A histidine sits on a strand of the target, the chemotaxis protein CheW from Bacteroidota, flanked by leucine and isoleucine. The binder that meets it here is a nanobody.

The target sequence, which may be one domain of the protein, is: MEKLNSYLTFKLGNETFAANVTHVLHILGVPEITKMPNSPDYVLGVMNLRGQVLPVIDPHPRFKIKPQETTKNTCIVVLEITINDEKFQIGSLMDSVQEVIEVDKANILPPPELGTEYNSKYIEGVIQKGEKFILILNITQVFSELSSDIK

The starting nanobody is: DVQLVESGGGLVQPGGSLRLSCAYSGSFDIIAYIDWYRQAPGKERELVAGISLLSRLRADSTNYADSVKGRFTISRDSAKNTVYLQMNSLKPEDTAVYYCNADVFLSGQPYNYWGQGTQVTVSS

In silico complex, binder last:
């Protein structure tokens, strides 16, 4: 009950999403990305972060959202995910980052059953902020399936 | 604009300690990360340590260059808008100008800022 959770909010298209900051290692402006030949279209390439090379992924297709043109707000959210007891770092391209919010778990709503265009396994909850909803991502579910596709 | 002001540098004998401060102020929505870099005369600027300001609960919110692990500790005081670098067991090789660097977001736009630096000299 006393546990507050911090969420990073960000945009993909017109939709607002959130990720628990426990998964977020860094956020930064878009660096130089080196394209990798013969990779899936959603893999933008690799980047260097503090001497580490990590893949950069475009999550828009996973949510059936049209990719956006790069703007001055475009950024990379660096995420840590665990797949088969191994930790991986990935950069994820976001249209913008908005804020970090503190949310009591009791105030997190279940995903609405309407709005069937969302794949519900990728959404673990909803935060209502005024008249808008923020969709909380299941980061492990969203990104763990990508490792099997990359192979 | 965000301003970063380093302080706490000085002259110290080998084996001594110093505590550097990086105070940040100005207009921002998010300060995501603060790093300490150092630059010795005739050398390139190198990363020393960094701390995420996004997650107060992450155990892995800090990172260190191999050359300073076990001797340097980075920490924060959110109430004072300040990040600290505690430097113990100082060696002559640690002599450099130390800079802090911040990744900042304002109105959805990313920015990167540097401080002016503070001199650390380790000399017998």
């Amino acid at each position: 009950m006393e546990k507050l959770n911090s969420y990073l909010t960000f945009k993909l298209g017109n939709e607002t999403f959130a990720a628990n900051v426990t998964h977020v290692l860094h956020i930064l402006g878009v660096p130089e990305i080196t394209k990798m030949p013969n990779s899936p279209d959603y893999v933008l390439g690799v980047m260097n972060l503090r001497g580490q090379v990590l893949p950069v992924i475009d999550p828009h297709p996973r949510f059936k959202i049209k990719p956006q043109e790069t703007t001055k707000n475009t950024c990379i959210v660096v995420l840590e995910i665990t797949i088969n007891d191994e930790k991986f770092q990935i950069g994820s391209l976001m249209d913008s980052v908005q804020e970090v919010i503190e949310v009591d778990k009791a105030n997190i709503l279940p995903p609405p059953e309407l709005g069937t265009e969302y794949n519900s396994k990728y959404i673990e909850g909803v935060i209502q902020k005024g008249e808008k909803f923020i969709l909380i991502l299941n980061i492990t579910q969203v990104f763990s399936e990508l490792s099997s596709d990359i192979k | 604009d965000v301003q970063l002001v380093e302080s706490g540098g000085g002259l110290v004998q080998p084996g001594g300690s110093l505590r550097l401060s990086c105070a940040y102020s100005g207009s921002f929505d998010i300060i995501a990360y603060i790093d300490w870099y150092r630059q010795a005369p005739g050398k390139e600027r190198e990363l020393v340590a960094g701390i995420s300001l996004l997650s107060r609960l992450r155990a892995d919110s800090t990172n260190y260059a191999d050359s300073v692990k076990g001797r340097f500790t980075i920490s924060r005081d959110s109430a004072k808008n300040t990040v600290y670098l505690q430097m113990n067991s100082l060696k002559p090789e640690d002599t450099a100008v130390y800079y802090c660097n911040a990744d900042v977001f304002l109105s959805g736009q990313p920015y990167n800022y540097w401080g002016q630096g503070t001199q650390v000299t380790v000399s017998s």

Numbering runs sequentially along each chain and follows no antibody scheme. All structures are computed, and every statement about binding is a prediction from a modeled interface, with nothing measured. The histidine is H26, and the site also takes in neighboring strands, a short helix and loops bearing R50 and K72. Each round makes one mutation in the running best, which at first is the starting nanobody.

What happens when CDR3 takes the mutation D103N? It scores below the running best and is dropped. The binder's D103 rests against the target's H26 and hydrogen-bonds to it, whereas asparagine bonds to the backbone of I27. The binder's A32 and L54 also lose touch with I27, and its F105 with L28. The neutral amide seems a poorer partner for histidine than the carboxylate.

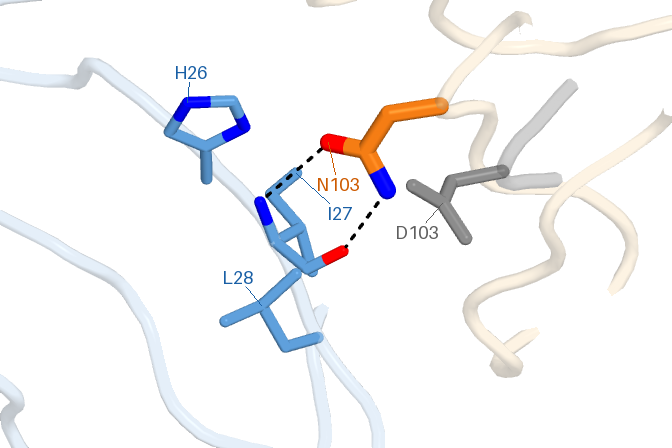
D103N near the target's H26, I27 and L28, with the old side chain gray, the new one orange and target residues blue. Only one of the repeated predictions is pictured each time, with dashes for its possible hydrogen bonds; the text follows the consensus of the predictions, so the two can differ.

How does R58N, in CDR2, compare? It is predicted to be neutral and is not kept. Arginine lies against the target's T22 and hydrogen-bonds to its backbone. The shorter asparagine makes no lasting contact, while the binder's L54 picks up the target's V21. Either the arginine contributes little or the new contact makes up for it.

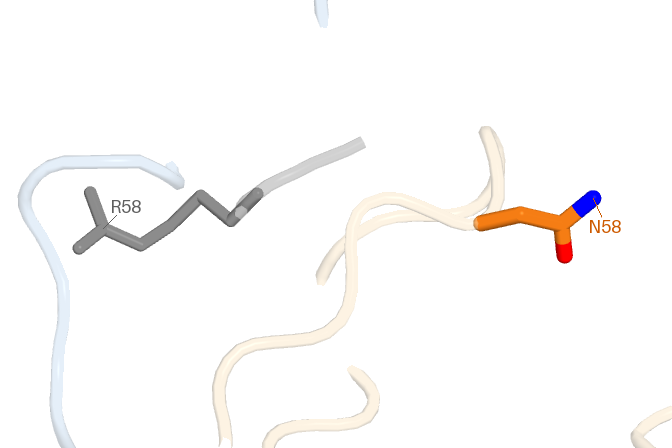
R58N, with the old binder laid onto the new pose and no target residue close enough to draw.

What does D103Q do in CDR3? This mutation scores far below the running best. The model cannot place the binder with confidence, so no new contacts can be read. Glutamine lacks aspartate's charge and is also longer, which suggests that both charge and reach matter beside the target's H26.

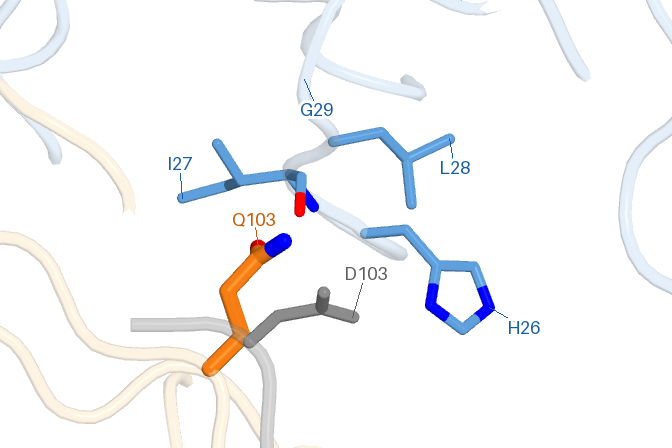
D103Q with the target's H26, I27, L28 and G29.

Where does Y33L, in CDR1, leave the design? It is predicted to be deleterious. Leucine touches the target's H26 and R50 just as tyrosine does, so the contacts alone do not explain the drop. A flat aromatic ring may fit against histidine and arginine better than a branched aliphatic group.

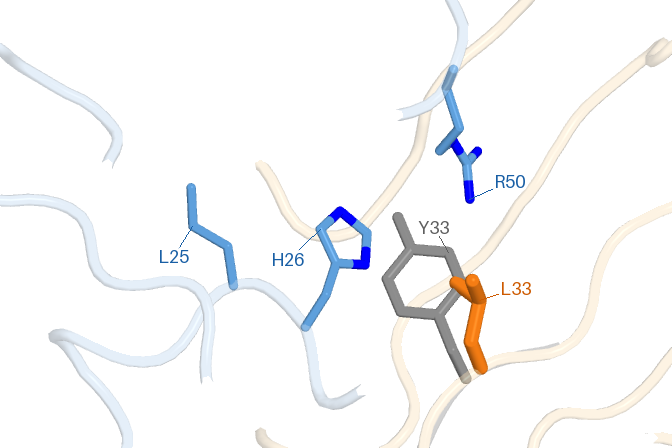
Y33L with the target's L25, H26 and R50.

What follows from L54N in CDR2? The variant scores far below the running best. The binder's leucine nestles against the target's V24 and I27, and with asparagine no reliable binding arrangement emerges. The two side chains are similar in size, so the likely problem is a polar amide facing a nonpolar patch.

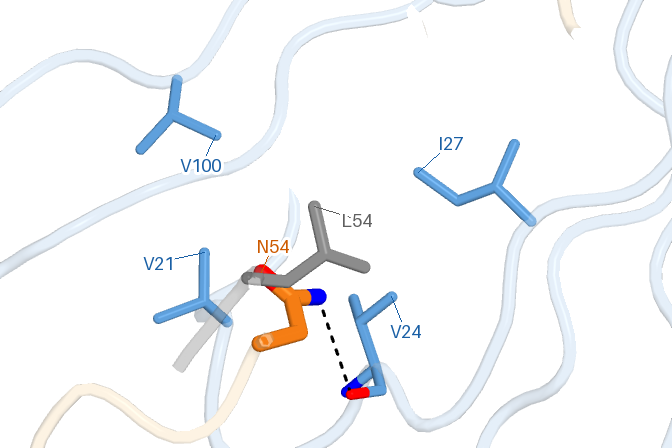
L54N with the target's V21, V24, I27 and V100.

How does the binder respond to G108L in CDR3? The mutation is predicted to be strongly deleterious. Glycine only grazes the target's N73, S96 and V97, and the leucine variant's placement is too uncertain to interpret. There may be no room for a side chain, or the loop may need a backbone shape that glycine adopts most easily.

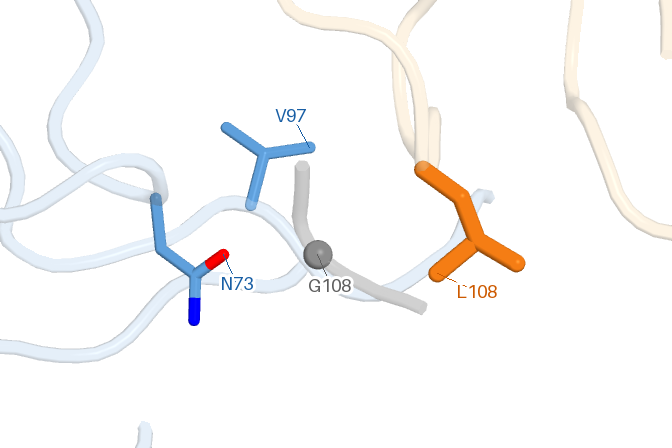
G108L, laid onto the earlier design's pose, with the target's N73 and V97.

What is the effect of Y33E in CDR1? It scores far below the running best. Tyrosine's contacts with the target's H26 and R50 give way to a complex the model cannot settle. An acid might seem a natural partner for R50, but the binder's D35 already forms a salt bridge with it. Glutamate probably adds surplus charge while giving up the ring.

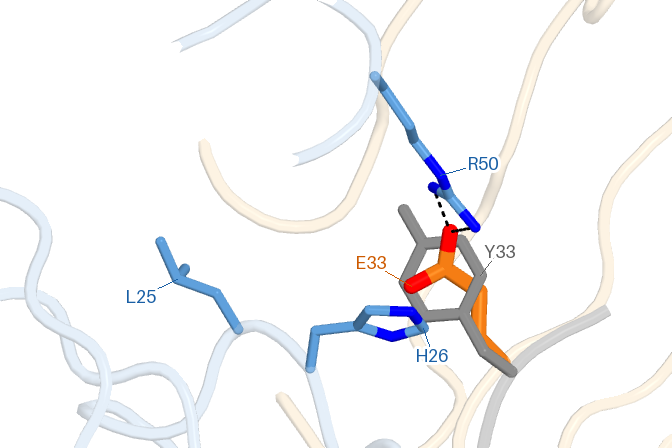
Y33E with the target's L25, H26 and R50.

How does F105L, in CDR3, fare? It is predicted to be beneficial and becomes the running best. Phenylalanine touches the target's I27, L28, C75 and V97, while leucine keeps only V97. The binder's P110, however, now reaches L28 and C75. A smaller hydrophobic side chain may let the loop as a whole sit better, even though that residue touches less.

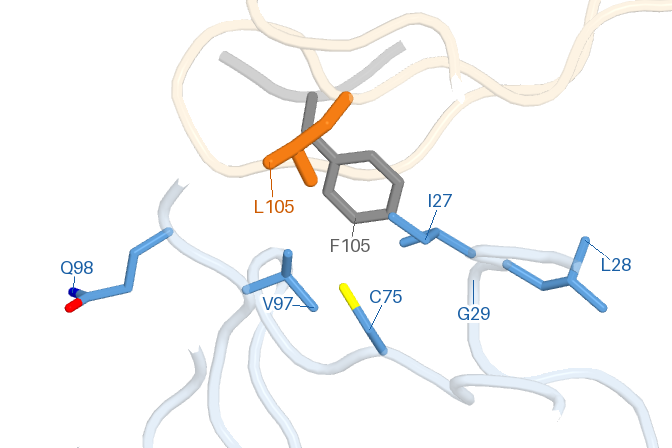
F105L with the target's I27, L28, G29, C75, V97 and Q98.

With leucine now at 105, what does S55N do in CDR2? It scores level with the running best, and serine stays. Serine just brushes the target's V21, and asparagine makes fuller contact with it. A polar amide presumably gains little from leaning on a valine.

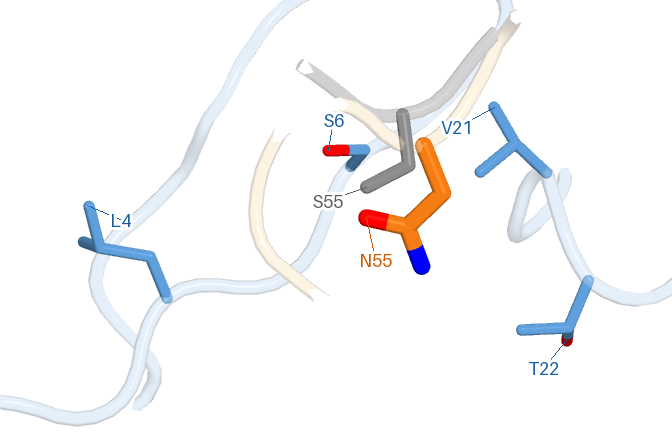
S55N with the target's L4, S6, V21 and T22.

What comes of Q109Y in CDR3? The mutation is predicted to be deleterious. Both side chains lie against the target's K72. With tyrosine, the binder's I30 gains the target's V100 and the backbone of its G108 hydrogen-bonds to N73, but D103 no longer sits snugly against H26. That loss may outweigh the gains, in keeping with the sensitivity of position 103.

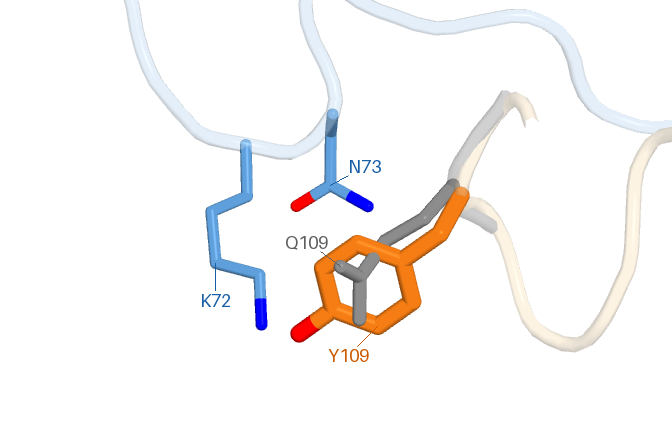
Q109Y with the target's K72 and N73.

Where does L105I, in CDR3, land? It scores above the running best and takes its place. Isoleucine keeps leucine's contact with the target's V97 and adds I27, perhaps because branching nearer the backbone lets it span the gap between them. The gain comes even though the binder's P110 loses L28 and its framework D60 moves close to the like-charged E80 of the target.

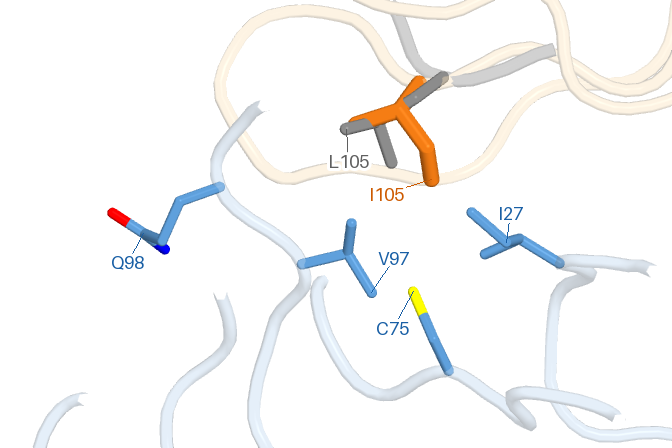
L105I with the target's I27, C75, V97 and Q98.

With isoleucine now at 105, how does Y33S in CDR1 compare? It is predicted to be deleterious. In this running best, tyrosine lies against the target's H26 and R50 and also hydrogen-bonds to R50, whereas serine merely skims L25 and H26. The binder shifts, losing its L47 contact with R50, its L54 contact with H26 and its S52 hydrogen bond to the L25 backbone. New contacts with the target's L4, V21 and L28 do not compensate. As with leucine and glutamate, the missing ring is a plausible cause.

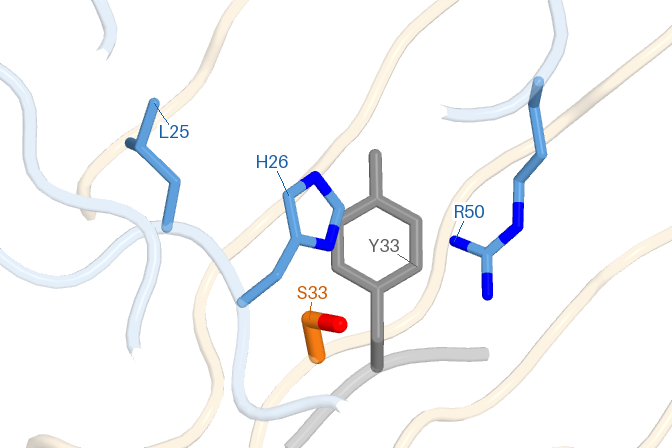
Y33S with the target's L25, H26 and R50.

What does S52A, in CDR2, change? The prediction is neutral, and the mutation is not carried forward. Alanine cannot make serine's hydrogen bond to the backbone of the target's L25 and only just reaches that residue. The binder's L54 also loses H26. Neither interaction appears essential, perhaps because a hydroxyl can bond about as well to water.

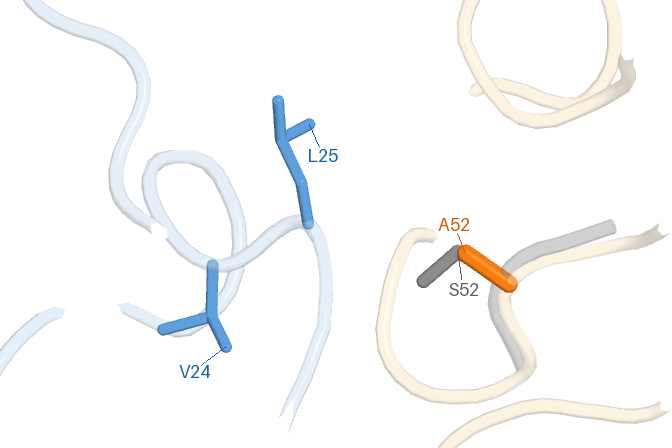
S52A with the target's V24 and L25.

How does the design take A32V in CDR1? It scores below the running best. Alanine touches the target's I27, and the bulkier valine touches H26 as well. The binder's S52 bond to L25 and L54 contact with H26 disappear, but the same losses make no clear difference in S52A. Crowding against the target strand is therefore a likelier explanation.

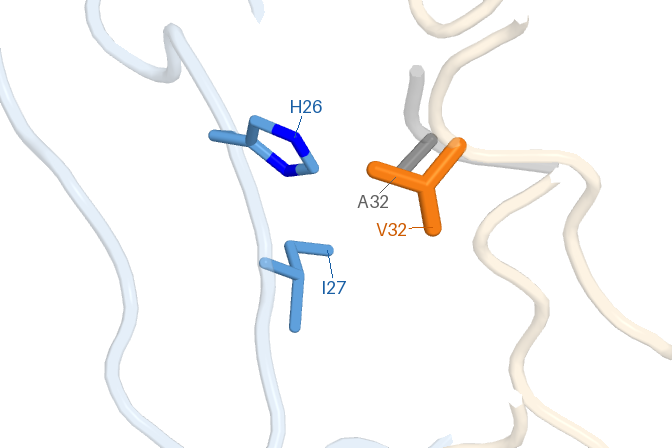
A32V with the target's H26 and I27.

What about A32N at the same position? It is predicted to be strongly deleterious. Asparagine keeps the contact with the target's I27 and hydrogen-bonds to its backbone, and the binder's P110 regains L28. However, the S52 and L54 interactions lost with valine vanish here too, along with the hydrogen bond from the binder's D103 to H26. A larger, polar residue seems to disrupt this tight spot more than its own new bond can repay.

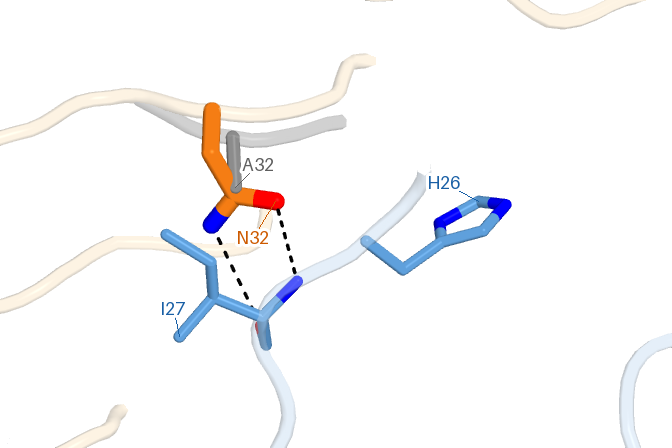
A32N with the target's H26 and I27.

What results from P110V in CDR3? The variant scores far below the running best. Proline sits against the target's G29, N73 and C75, but valine meets I27 and L28 as the binder shifts. The binder's A32 loses I27, its S52 loses the bond to L25, and its L54 trades H26 for V21. Proline's rigid ring probably holds CDR3 in a shape on which the wider interface depends.

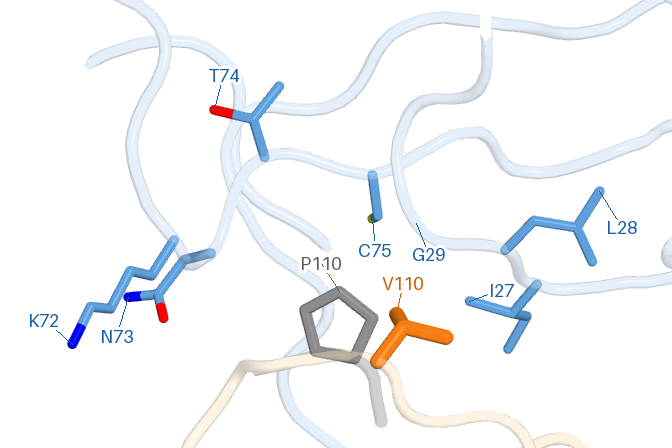
P110V with the target's I27, L28, G29, K72, N73, T74 and C75.

The best design overall differs from the start only by F105I, reached through F105L and then L105I. It scores far above the starting nanobody, and its predicted interface is moderately confident.

Its sequence is: DVQLVESGGGLVQPGGSLRLSCAYSGSFDIIAYIDWYRQAPGKERELVAGISLLSRLRADSTNYADSVKGRFTISRDSAKNTVYLQMNSLKPEDTAVYYCNADVILSGQPYNYWGQGTQVTVSS

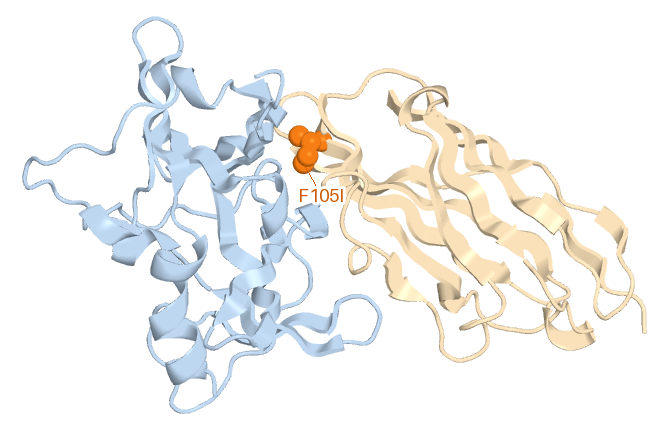
The whole final complex, with the target pale blue, the binder pale orange and the side chain that differs from the start shown as orange spheres.

For this target, the predictions favor a binder that fits closely around H26 and I27. On the polar side, they favor aspartate at binder position 103 to hydrogen-bond with H26, and tyrosine at 33 to lie against H26 and R50. The binder's D35 also forms a salt bridge with R50, though no round tests it. On the nonpolar side, they favor leucine at 54 against V24 and I27, a small alanine at 32, and an aliphatic residue at 105 against I27 and V97, with isoleucine ahead of leucine and both ahead of phenylalanine. CDR3 does best keeping G108, Q109 and P110, while binder positions 52, 55 and 58 tolerate the substitutions tried. The changes to avoid are amides at 32, 54 or 103, added bulk at 32, 108 or 109, and loss of the ring at 33 or 110. Extra contacts are not enough to improve predicted binding, especially when they unsettle the fit around the target's H26.